Scientist: Let's begin with the starting design and how it sits. The target is annotated as RNA polymerase subunit sigma-54, from Rhodospirillales, and the sequence may be only one domain of it. The binder is a 65-residue minibinder.
Target: MTINLQFTCRDFPPPILAEDRIRERVERLERLYPRMISLYVVAEQVQRRHHKGTLYVFRLDASMPGKEIAVNRGHADKHAHEDFFVAMRDSFNALERSLKTFTEKQARDVKTRAARPQSAKGIIPL
Starting binder: SEEAREAKRIYEELDPEFRRAMAEAGMPSNNIAEIVDFAARNFGKEKAMKYLEAFEIVKDDLERQ

Structure prediction before any mutation:
Amino acid sequence: MTINLQFTCRDFPPPILAEDRIRERVERLERLYPRMISLYVVAEQVQRRHHKGTLYVFRLDASMPGKEIAVNRGHADKHAHEDFFVAMRDSFNALERSLKTFTEKQARDVKTRAARPQSAKGIIPL
Amino acid sequence: SEEAREAKRIYEELDPEFRRAMAEAGMPSNNIAEIVDFAARNFGKEKAMKYLEAFEIVKDDLERQ
Repeated sequence: MTINLQFTCRDFPPPILAEDRIRERVERLERLYPRMISLYVVAEQVQRRHHKGTLYVFRLDASMPGKEIAVNRGHADKHAHEDFFVAMRDSFNALERSLKTFTEKQARDVKTRAARPQSAKGIIPL
Repeated sequence: SEEAREAKRIYEELDPEFRRAMAEAGMPSNNIAEIVDFAARNFGKEKAMKYLEAFEIVKDDLERQ
């Protein structure tokens, strides 16, 4: 693992396998997005309004060259997020979707800029 | 109930020795993190990881229903 990974559970101890499982997910991200520089992972517990259980909310902040991509998987009111590992899985899946969208848009923007240097303003509505 | 079905499916993945250990500790649970932590503390990380993988599959299957 070559990126700078920081993982914090705010005000509660992480499950014993949390770091092992996060490392597995991060190694997958590195293979898919080798330009990723760093990843911040923060897990919090929140009390839901309509349930007695505690939800786990993950905040992920990935640094790419020239861009930061943030995922906040909170407040879905999803019963399954009473489980730490389910919440973590869903947050990493969301990050992967965001990274895919970002890299695909970046590829389109490079092609569009090469075809239309600086005269493209207003081209579509005309 | 859906919670009862989930609890049953999780319970079915546990071996009898592990079930007995949880019962003796007064710690019945259907929460994956709690079960896996108990497994790691009492039976080692290798067993805990196997349970975690099995339970993630169970949770994924139930979400698709």
Which parts touch?

Colleague: The binder's second and third helices do most of the work. Helix 2 places Ile32, Ala33, Val36, Asp37 and Ala40 against the target's Pro15, Ile16, Leu17, Asp83 and Phe85. Just before it, in a loop, the binder's Asn31 uses its side chain to hydrogen-bond to the backbone of target Glu82. Helix 3 adds Leu52, resting on target Arg21 and Phe85, and three salt bridges: Lys45 with target Asp20, Glu56 with target Arg21, and Glu63 with target Arg89. So the site mixes a greasy patch with a charged rim. The structures and the outcomes we discuss are all computed predictions; no experiment has tested any of them.

Scientist: Start with the loop, then. Would the N31H candidate bind the target less well than the working design, which for now is the starting binder?

Colleague: Yes, less well, according to the predictions. Asn31 holds the backbone of target Glu82 with a side-chain hydrogen bond. His31 loses that bond and only grazes target Glu82 and Asp83. Elsewhere, the binder's Leu52 gains contact with target Leu17, and the backbone of Glu56 gains a hydrogen bond to target Arg89. A likely reason for the decline is that histidine gives up a polar anchor without making a firm contact in its place.

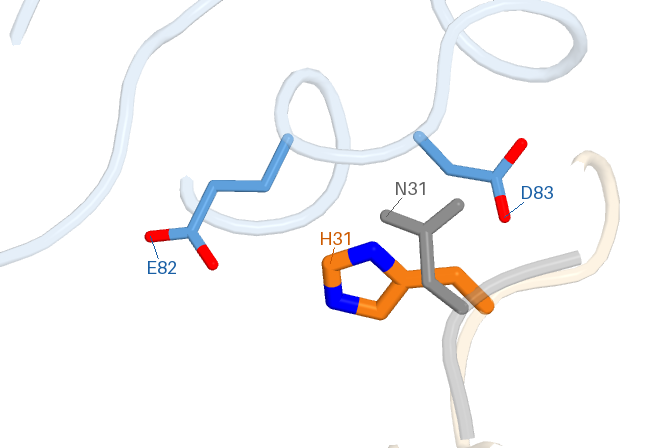
N31H, with the old side chain in gray, the new one in orange, and target residues Glu82 and Asp83 in blue. Each close-up shows one of several predicted models, with close polar atoms joined by dashes; the description keeps to bonds found in a majority of the models.

Scientist: Next, the start of helix 2. Might the A33G candidate be expected to bind the target more poorly?

Colleague: Yes, much poorer binding is predicted. Ala33 sits against target Pro15 and Phe85. With Gly33, the model no longer settles on a placement it trusts, so there are no new contacts worth reading. Glycine has no side chain to fill the space and makes a helix more flexible; either could contribute.

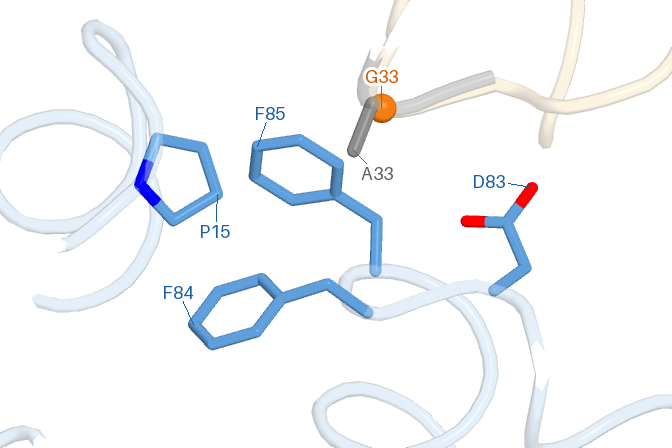
A33G, shown with target residues Pro15, Asp83, Phe84 and Phe85.

Scientist: One residue back, how would binding to the target shift if the binder took on I32T?

Colleague: It would probably not shift. Ile32 touches target Asp83 and Phe85, and its backbone hydrogen-bonds to Asp83. Thr32 keeps the backbone bond and the Phe85 contact, and its side chain adds a hydrogen bond to Asp83. Around it, Glu56 and Lys59 gain contacts with target Arg89 and Asp83, while Asp37 and Ala40 lose theirs with target Pro15 and Ile16. Threonine is smaller and more polar than isoleucine, so the new hydrogen bond may offset the lost greasy surface.

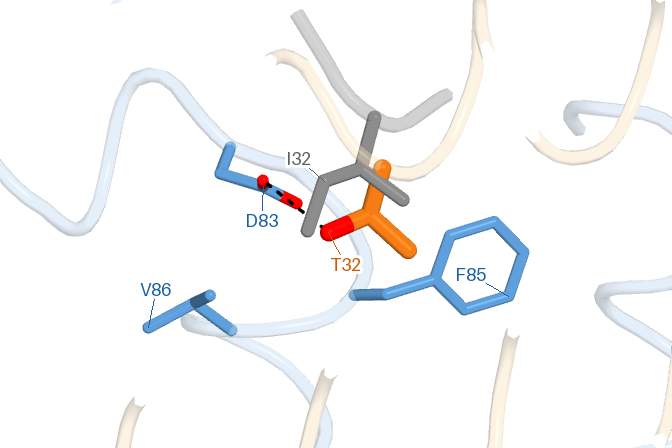
I32T, shown with target residues Asp83, Phe85 and Val86.

Scientist: Now the middle of helix 3. Good or bad for binding: L52N?

Colleague: Bad, and by a large margin in the predictions. Leu52 lies on target Arg21 and Phe85, and Asn52 leaves the model without a trustworthy pose. The probable cause is polarity: asparagine is a poor substitute for a greasy side chain facing an aromatic ring.

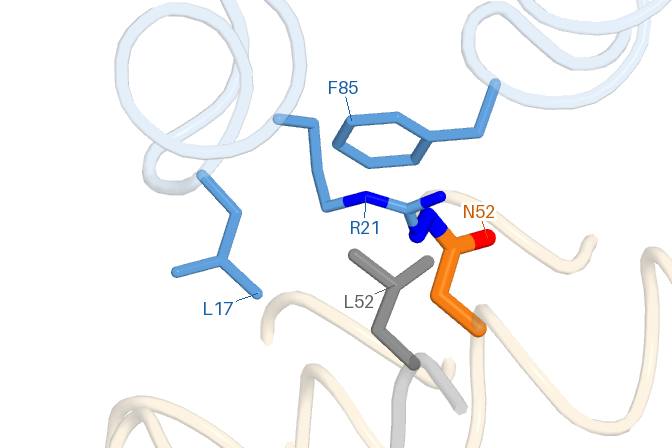
L52N, shown with target residues Leu17, Arg21 and Phe85.

Scientist: Briefly: E3D and binding?

Colleague: No real effect is predicted. Glu3, in helix 1, makes only marginal contact with target His79, and Asp3 makes no lasting contact at all. Leu52 picks up target Leu17. Both acids carry the same charge and the position lies at the edge of the interface, which probably explains the indifference.

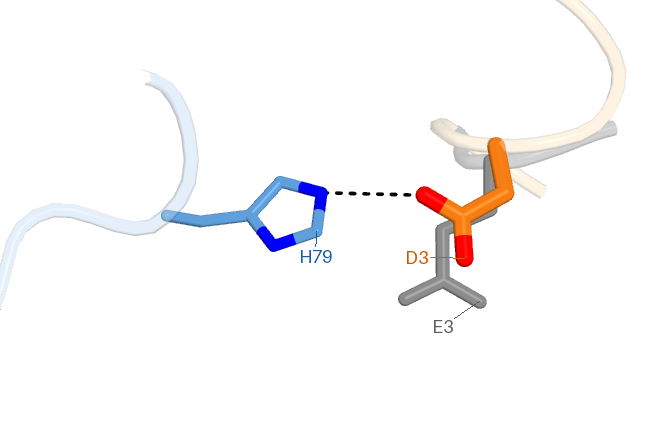
E3D, shown with target residue His79.

Scientist: Back to helix 3. Would the E53R candidate bind the target less well than the working design?

Colleague: No, it is predicted to bind better. Glu53 has no steady contact with the target. Arg53 forms a salt bridge with target Glu24, although it also sits near target Arg21, which has the same charge. Leu52 gains contact with target Leu17 as well. The new pairing of opposite charges is the likely benefit, and it seems to outweigh the nearby repulsion. E53R is carried forward into the working design.

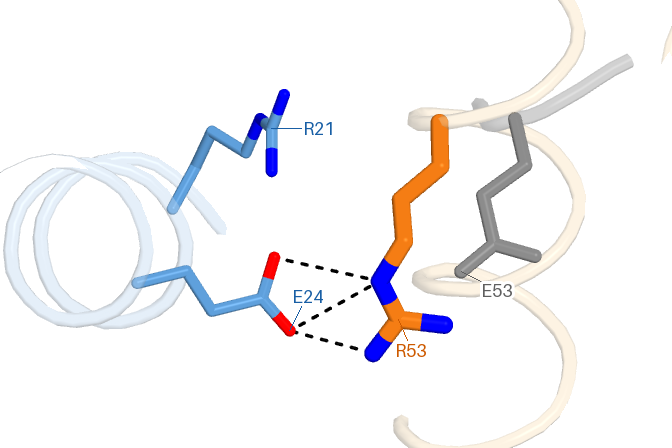
E53R, shown with target residues Arg21 and Glu24.

Scientist: With Arg53 in place, might the E63R candidate be expected to bind the target more poorly?

Colleague: Yes, poorer binding is expected. In the working design, Glu63, near the end of helix 3, makes salt bridges with target Lys78 and Arg89, despite lying close to the like-charged Asp90. Arg63 turns to other partners: a salt bridge with target Asp77 and contact with His79 and Ala80. Those new contacts don't appear to repay the lost ones, perhaps because a positive side chain can't pair with Arg89.

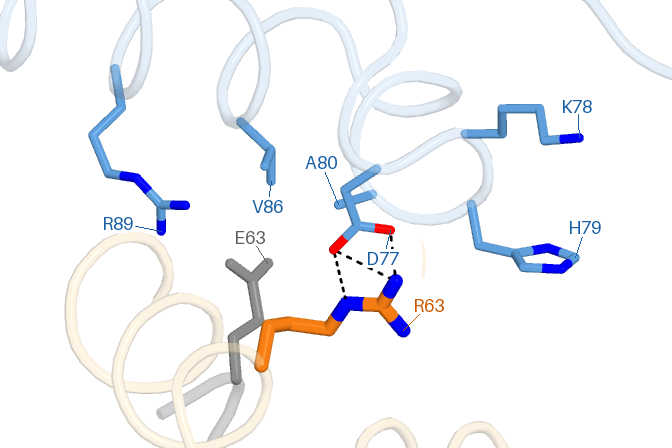
E63R, shown with target residues Asp77, Lys78, His79, Ala80, Val86 and Arg89.

Scientist: How would binding to the target shift if the binder took on E56A?

Colleague: It would likely weaken a great deal. Glu56 bridges to target Arg21, lies against target Arg89, and hydrogen-bonds to Arg89 through its backbone. Ala56 keeps only a faint touch on Arg21. In helix 2, Val36 loses target Phe85, and Asp37 loses Pro15 and its hydrogen bond to the backbone of Ile16. The inference is simple: alanine has no charge to offer the two arginines.

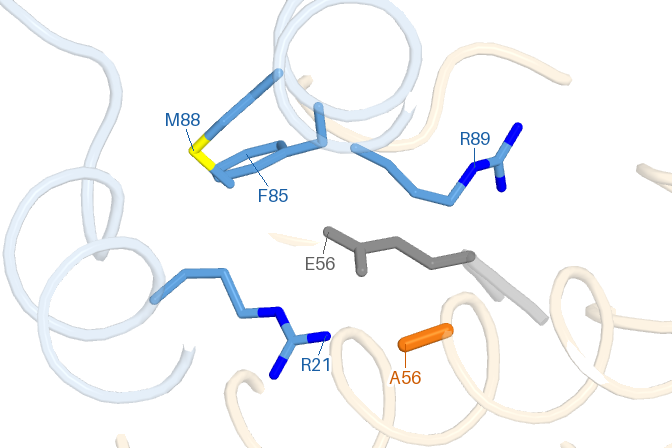
E56A, shown with target residues Arg21, Phe85, Met88 and Arg89.

Scientist: Same position, larger side chain. Good or bad for binding: E56Y?

Colleague: Bad, again by a wide margin in the predictions. Tyr56 replaces the acid that serves target Arg21 and Arg89, and the model can't place the binder with confidence. Tyrosine has bulk but no negative charge, so size alone doesn't seem to make up for the missing acid.

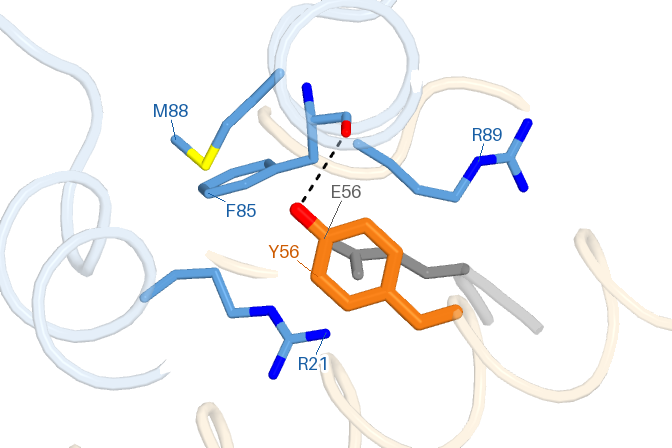
E56Y, shown with target residues Arg21, Phe85, Met88 and Arg89.

Scientist: Returning to helix 2. Briefly: A33V and binding?

Colleague: It impairs predicted binding. Val33 still touches target Pro15 and Phe85, just as Ala33 does. The losses are next door: Asn31 drops its hydrogen bond to the backbone of target Glu82, and Ile32 loses both its contact and its backbone hydrogen bond with target Asp83. Valine branches right beside the backbone, and that extra width may disturb the close fit here.

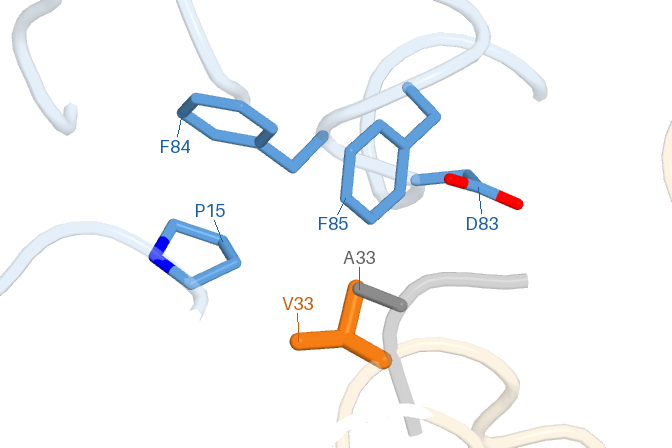
A33V, shown with target residues Pro15, Asp83, Phe84 and Phe85.

Scientist: Back in the loop, would the N31G candidate bind the target less well than the working design?

Colleague: Yes, far less well, by prediction. Asn31 hydrogen-bonds to the backbone of target Glu82 and rests on Asp83. Gly31 hardly reaches Asp83. Without a side chain it can supply neither interaction, which is the likely reason for the drop.

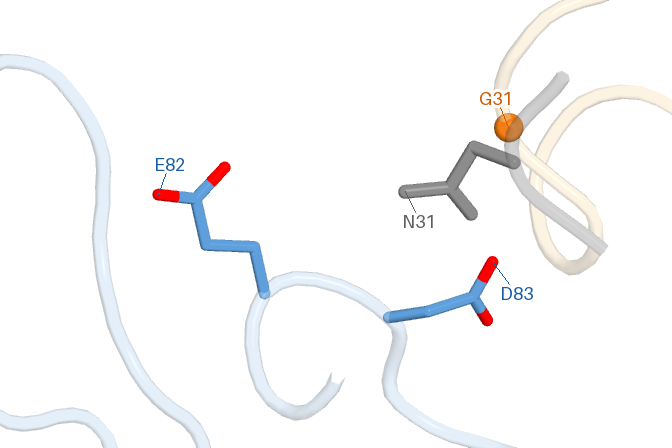
N31G, shown with target residues Glu82 and Asp83.

Scientist: Further along helix 2, might the R41L candidate be expected to bind the target more poorly?

Colleague: No; predicted binding is similar. Arg41 lies against target Ile16, and Leu41 does the same. Arginine's charge has no partner listed here, so losing it probably costs little, and leucine can cover the same greasy neighbour.

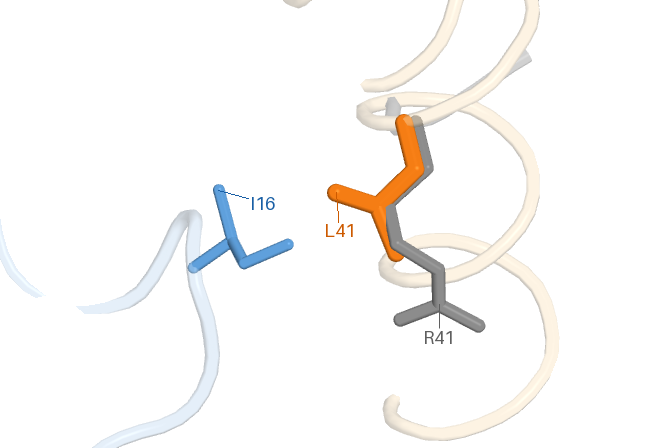
R41L, shown with target residue Ile16.

Scientist: How would binding to the target shift if the binder took on K45M?

Colleague: It would probably not shift. Lys45, in helix 3, touches target Leu17 and makes a salt bridge with target Asp20. Met45 gives up the bridge but covers both Ile16 and Leu17. Val36 and Asp37 lose some contacts in helix 2. The exchange looks roughly even, with greasy contact standing in for charge.

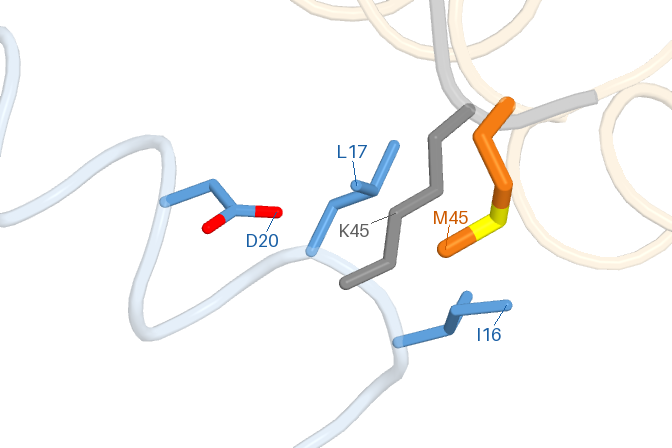
K45M, shown with target residues Ile16, Leu17 and Asp20.

Scientist: Position 56 once more. Good or bad for binding: E56G?

Colleague: Bad, with a large predicted loss. Glu56's salt bridge with target Arg21 and its hold on Arg89 shrink to a faint touch on Arg89. Val36 and Asp37 lose the same helix 2 contacts as with E56A. Glycine brings neither charge nor side chain, which fits the size of the drop.

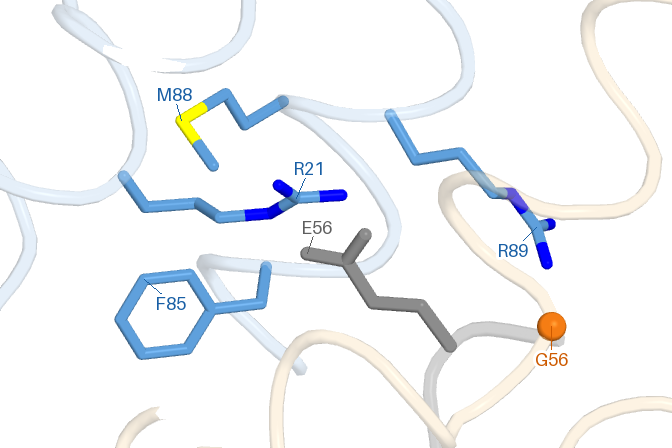
E56G, shown with target residues Arg21, Phe85, Met88 and Arg89.

Scientist: And Leu52 with an aromatic in its place. Briefly: L52F and binding?

Colleague: It severely impairs predicted binding. Leu52 touches target Leu17, Arg21 and Phe85; Phe52 keeps the last two but loses Leu17. Asp60 gains a salt bridge with target Arg89, yet Val36 and Asp37 lose contacts in helix 2. Phenylalanine is greasy enough, so its larger, rigid ring may simply fit this spot badly.

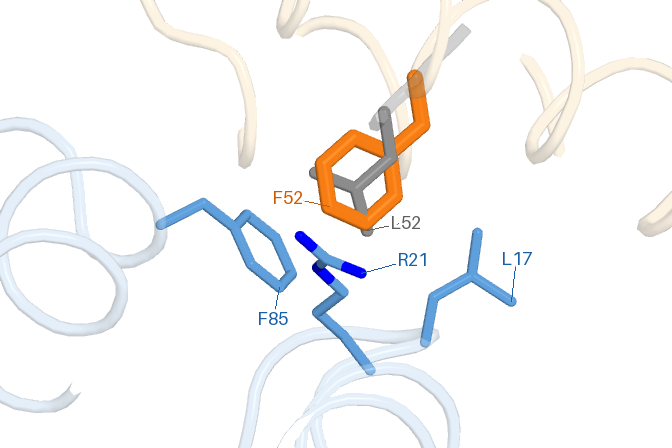
L52F, shown with target residues Leu17, Arg21 and Phe85.

Scientist: Would the A33Q candidate bind the target less well than the working design?

Colleague: No, about as well, the model suggests. Gln33 keeps Ala33's contacts with target Pro15 and Phe85, and its backbone gains a hydrogen bond to target Asp83. In exchange, Asn31 loses its bond to Glu82's backbone, and Val36 and Asp37 each lose a contact. Glutamine is longer than valine but doesn't branch beside the backbone, which may be why it is better tolerated.

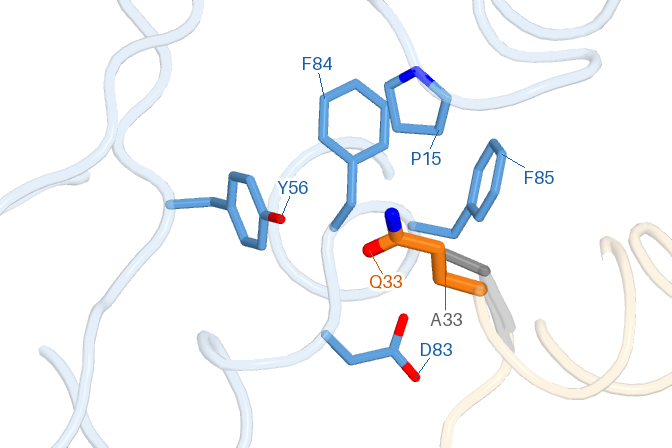
A33Q, shown with the target's Pro15, Tyr56, Asp83, Phe84 and Phe85.

Scientist: Might the N31K candidate be expected to bind the target more poorly?

Colleague: No; it is predicted to bind better. Lys31 loses Asn31's hydrogen bond to the backbone of target Glu82, but lies along Glu82 itself. Val36 and Asp37 also lose contacts, so the contact list alone doesn't account for the gain. One plausible contribution is the attraction between lysine's positive charge and the acidic Glu82 and Asp83, though no salt bridge is seen. N31K joins E53R in the working design.

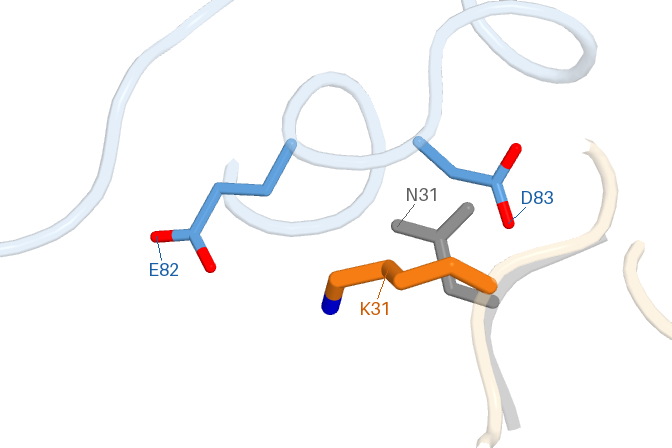
N31K, shown with target residues Glu82 and Asp83.

Scientist: Now a site in helix 1, away from the target. How would binding to the target shift if the binder took on P16R?

Colleague: It would probably strengthen, by a large step. Neither Pro16 nor Arg16 has a steady contact with the target, so any effect must be indirect. Ala33's backbone gains a hydrogen bond to target Asp83, Val36 regains Phe85, and Ala40 regains Ile16. Against that, Ala33 loses Pro15, Lys45 loses its bridge to Asp20, and Glu56 loses its backbone bond to Arg89. These mixed changes don't explain so large a gain. P16R is kept alongside E53R and N31K.

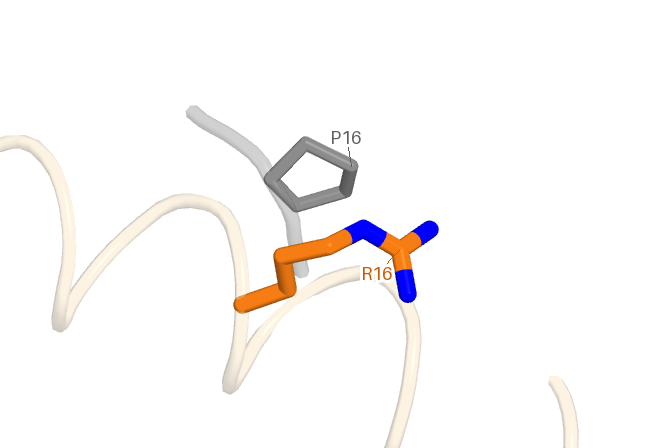
P16R, with the old binder laid onto the new pose and no target residue close enough to be drawn.

Scientist: On that background, good or bad for binding: E63I?

Colleague: Bad, by prediction. Glu63 makes a salt bridge with target Arg89, and Ile63 makes no steady contact. Phe55 and Glu56 gain contacts with target Phe85 and Arg21, but Lys59 comes away from Arg89 and Asp60 loses a hydrogen bond to target Asn93. The likely cost is the missing negative charge, since isoleucine can't pair with Arg89.

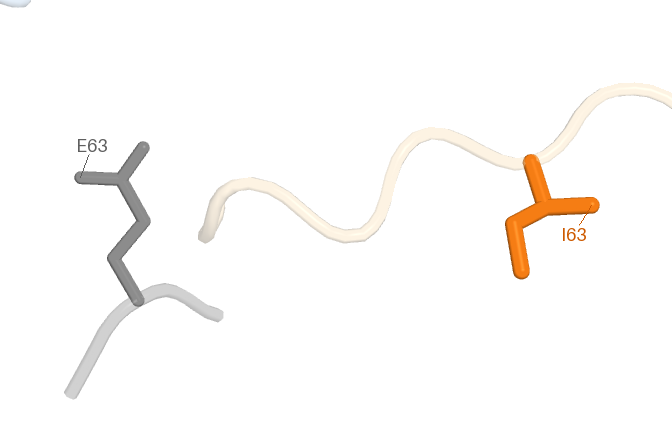
E63I, with the old binder laid onto the new pose and no target residue close enough to be drawn.

Scientist: So which design stands as the overall best?

Colleague: The one carrying E53R, N31K and P16R, predicted to bind far better than the starting design.
Final binder: SEEAREAKRIYEELDREFRRAMAEAGMPSNKIAEIVDFAARNFGKEKAMKYLRAFEIVKDDLERQ
Its modelled interface is confident. Ile32 and Ala33 both hydrogen-bond to target Asp83 through their backbones, Arg53 pairs with target Glu24, and Glu56 bridges to both Arg21 and Arg25. Asp60 and Glu63 each form a salt bridge with Arg89. Neither Lys31 nor Arg16 is among the main contacts, so their benefit is less well explained than Arg53's.

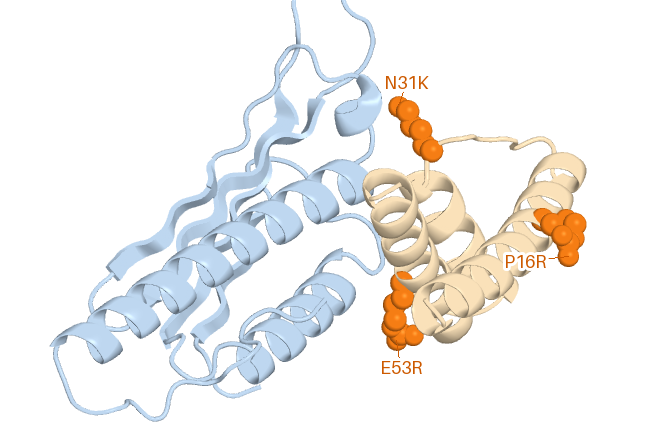
The whole final complex, with the target in pale blue, the binder in pale orange, and the side chains that differ from the start as orange spheres.

Scientist: What, then, does this target want from a binder?

Colleague: The predictions favor a greasy centre with charges matched around it. At position 52, they favor leucine against target Leu17, Arg21 and Phe85; polar asparagine and bulky phenylalanine both cost a great deal. At position 56, they favor glutamate facing target Arg21 and Arg89, since alanine, glycine and tyrosine all fail badly there. Glutamate also suits position 63, near Arg89, better than arginine or isoleucine does.

Scientist: And the other positions?

Colleague: Position 53 favors arginine, which can reach target Glu24. Position 31 favors lysine beside Glu82, with asparagine next; histidine is worse and glycine much worse. At position 33, alanine works and glutamine is tolerated, but valine costs binding and glycine costs far more. Positions 32, 41 and 45 look forgiving: threonine, leucine and methionine, respectively, leave predicted binding about level. Position 3 accepts aspartate, at the edge of the site.

Scientist: Does position 16 teach anything general?

Colleague: Only that a residue without target contacts can still matter in the predictions. Arginine is strongly favored over proline there, but the contacts don't say why. For the interface itself, the advice is to keep the acids that face Arg21 and Arg89, keep leucine at the greasy centre, and avoid glycine at positions 31, 33 and 56. A new contact shouldn't be assumed to repay a lost one: E63R and L52F both gain a salt bridge somewhere, yet both are predicted to bind less well.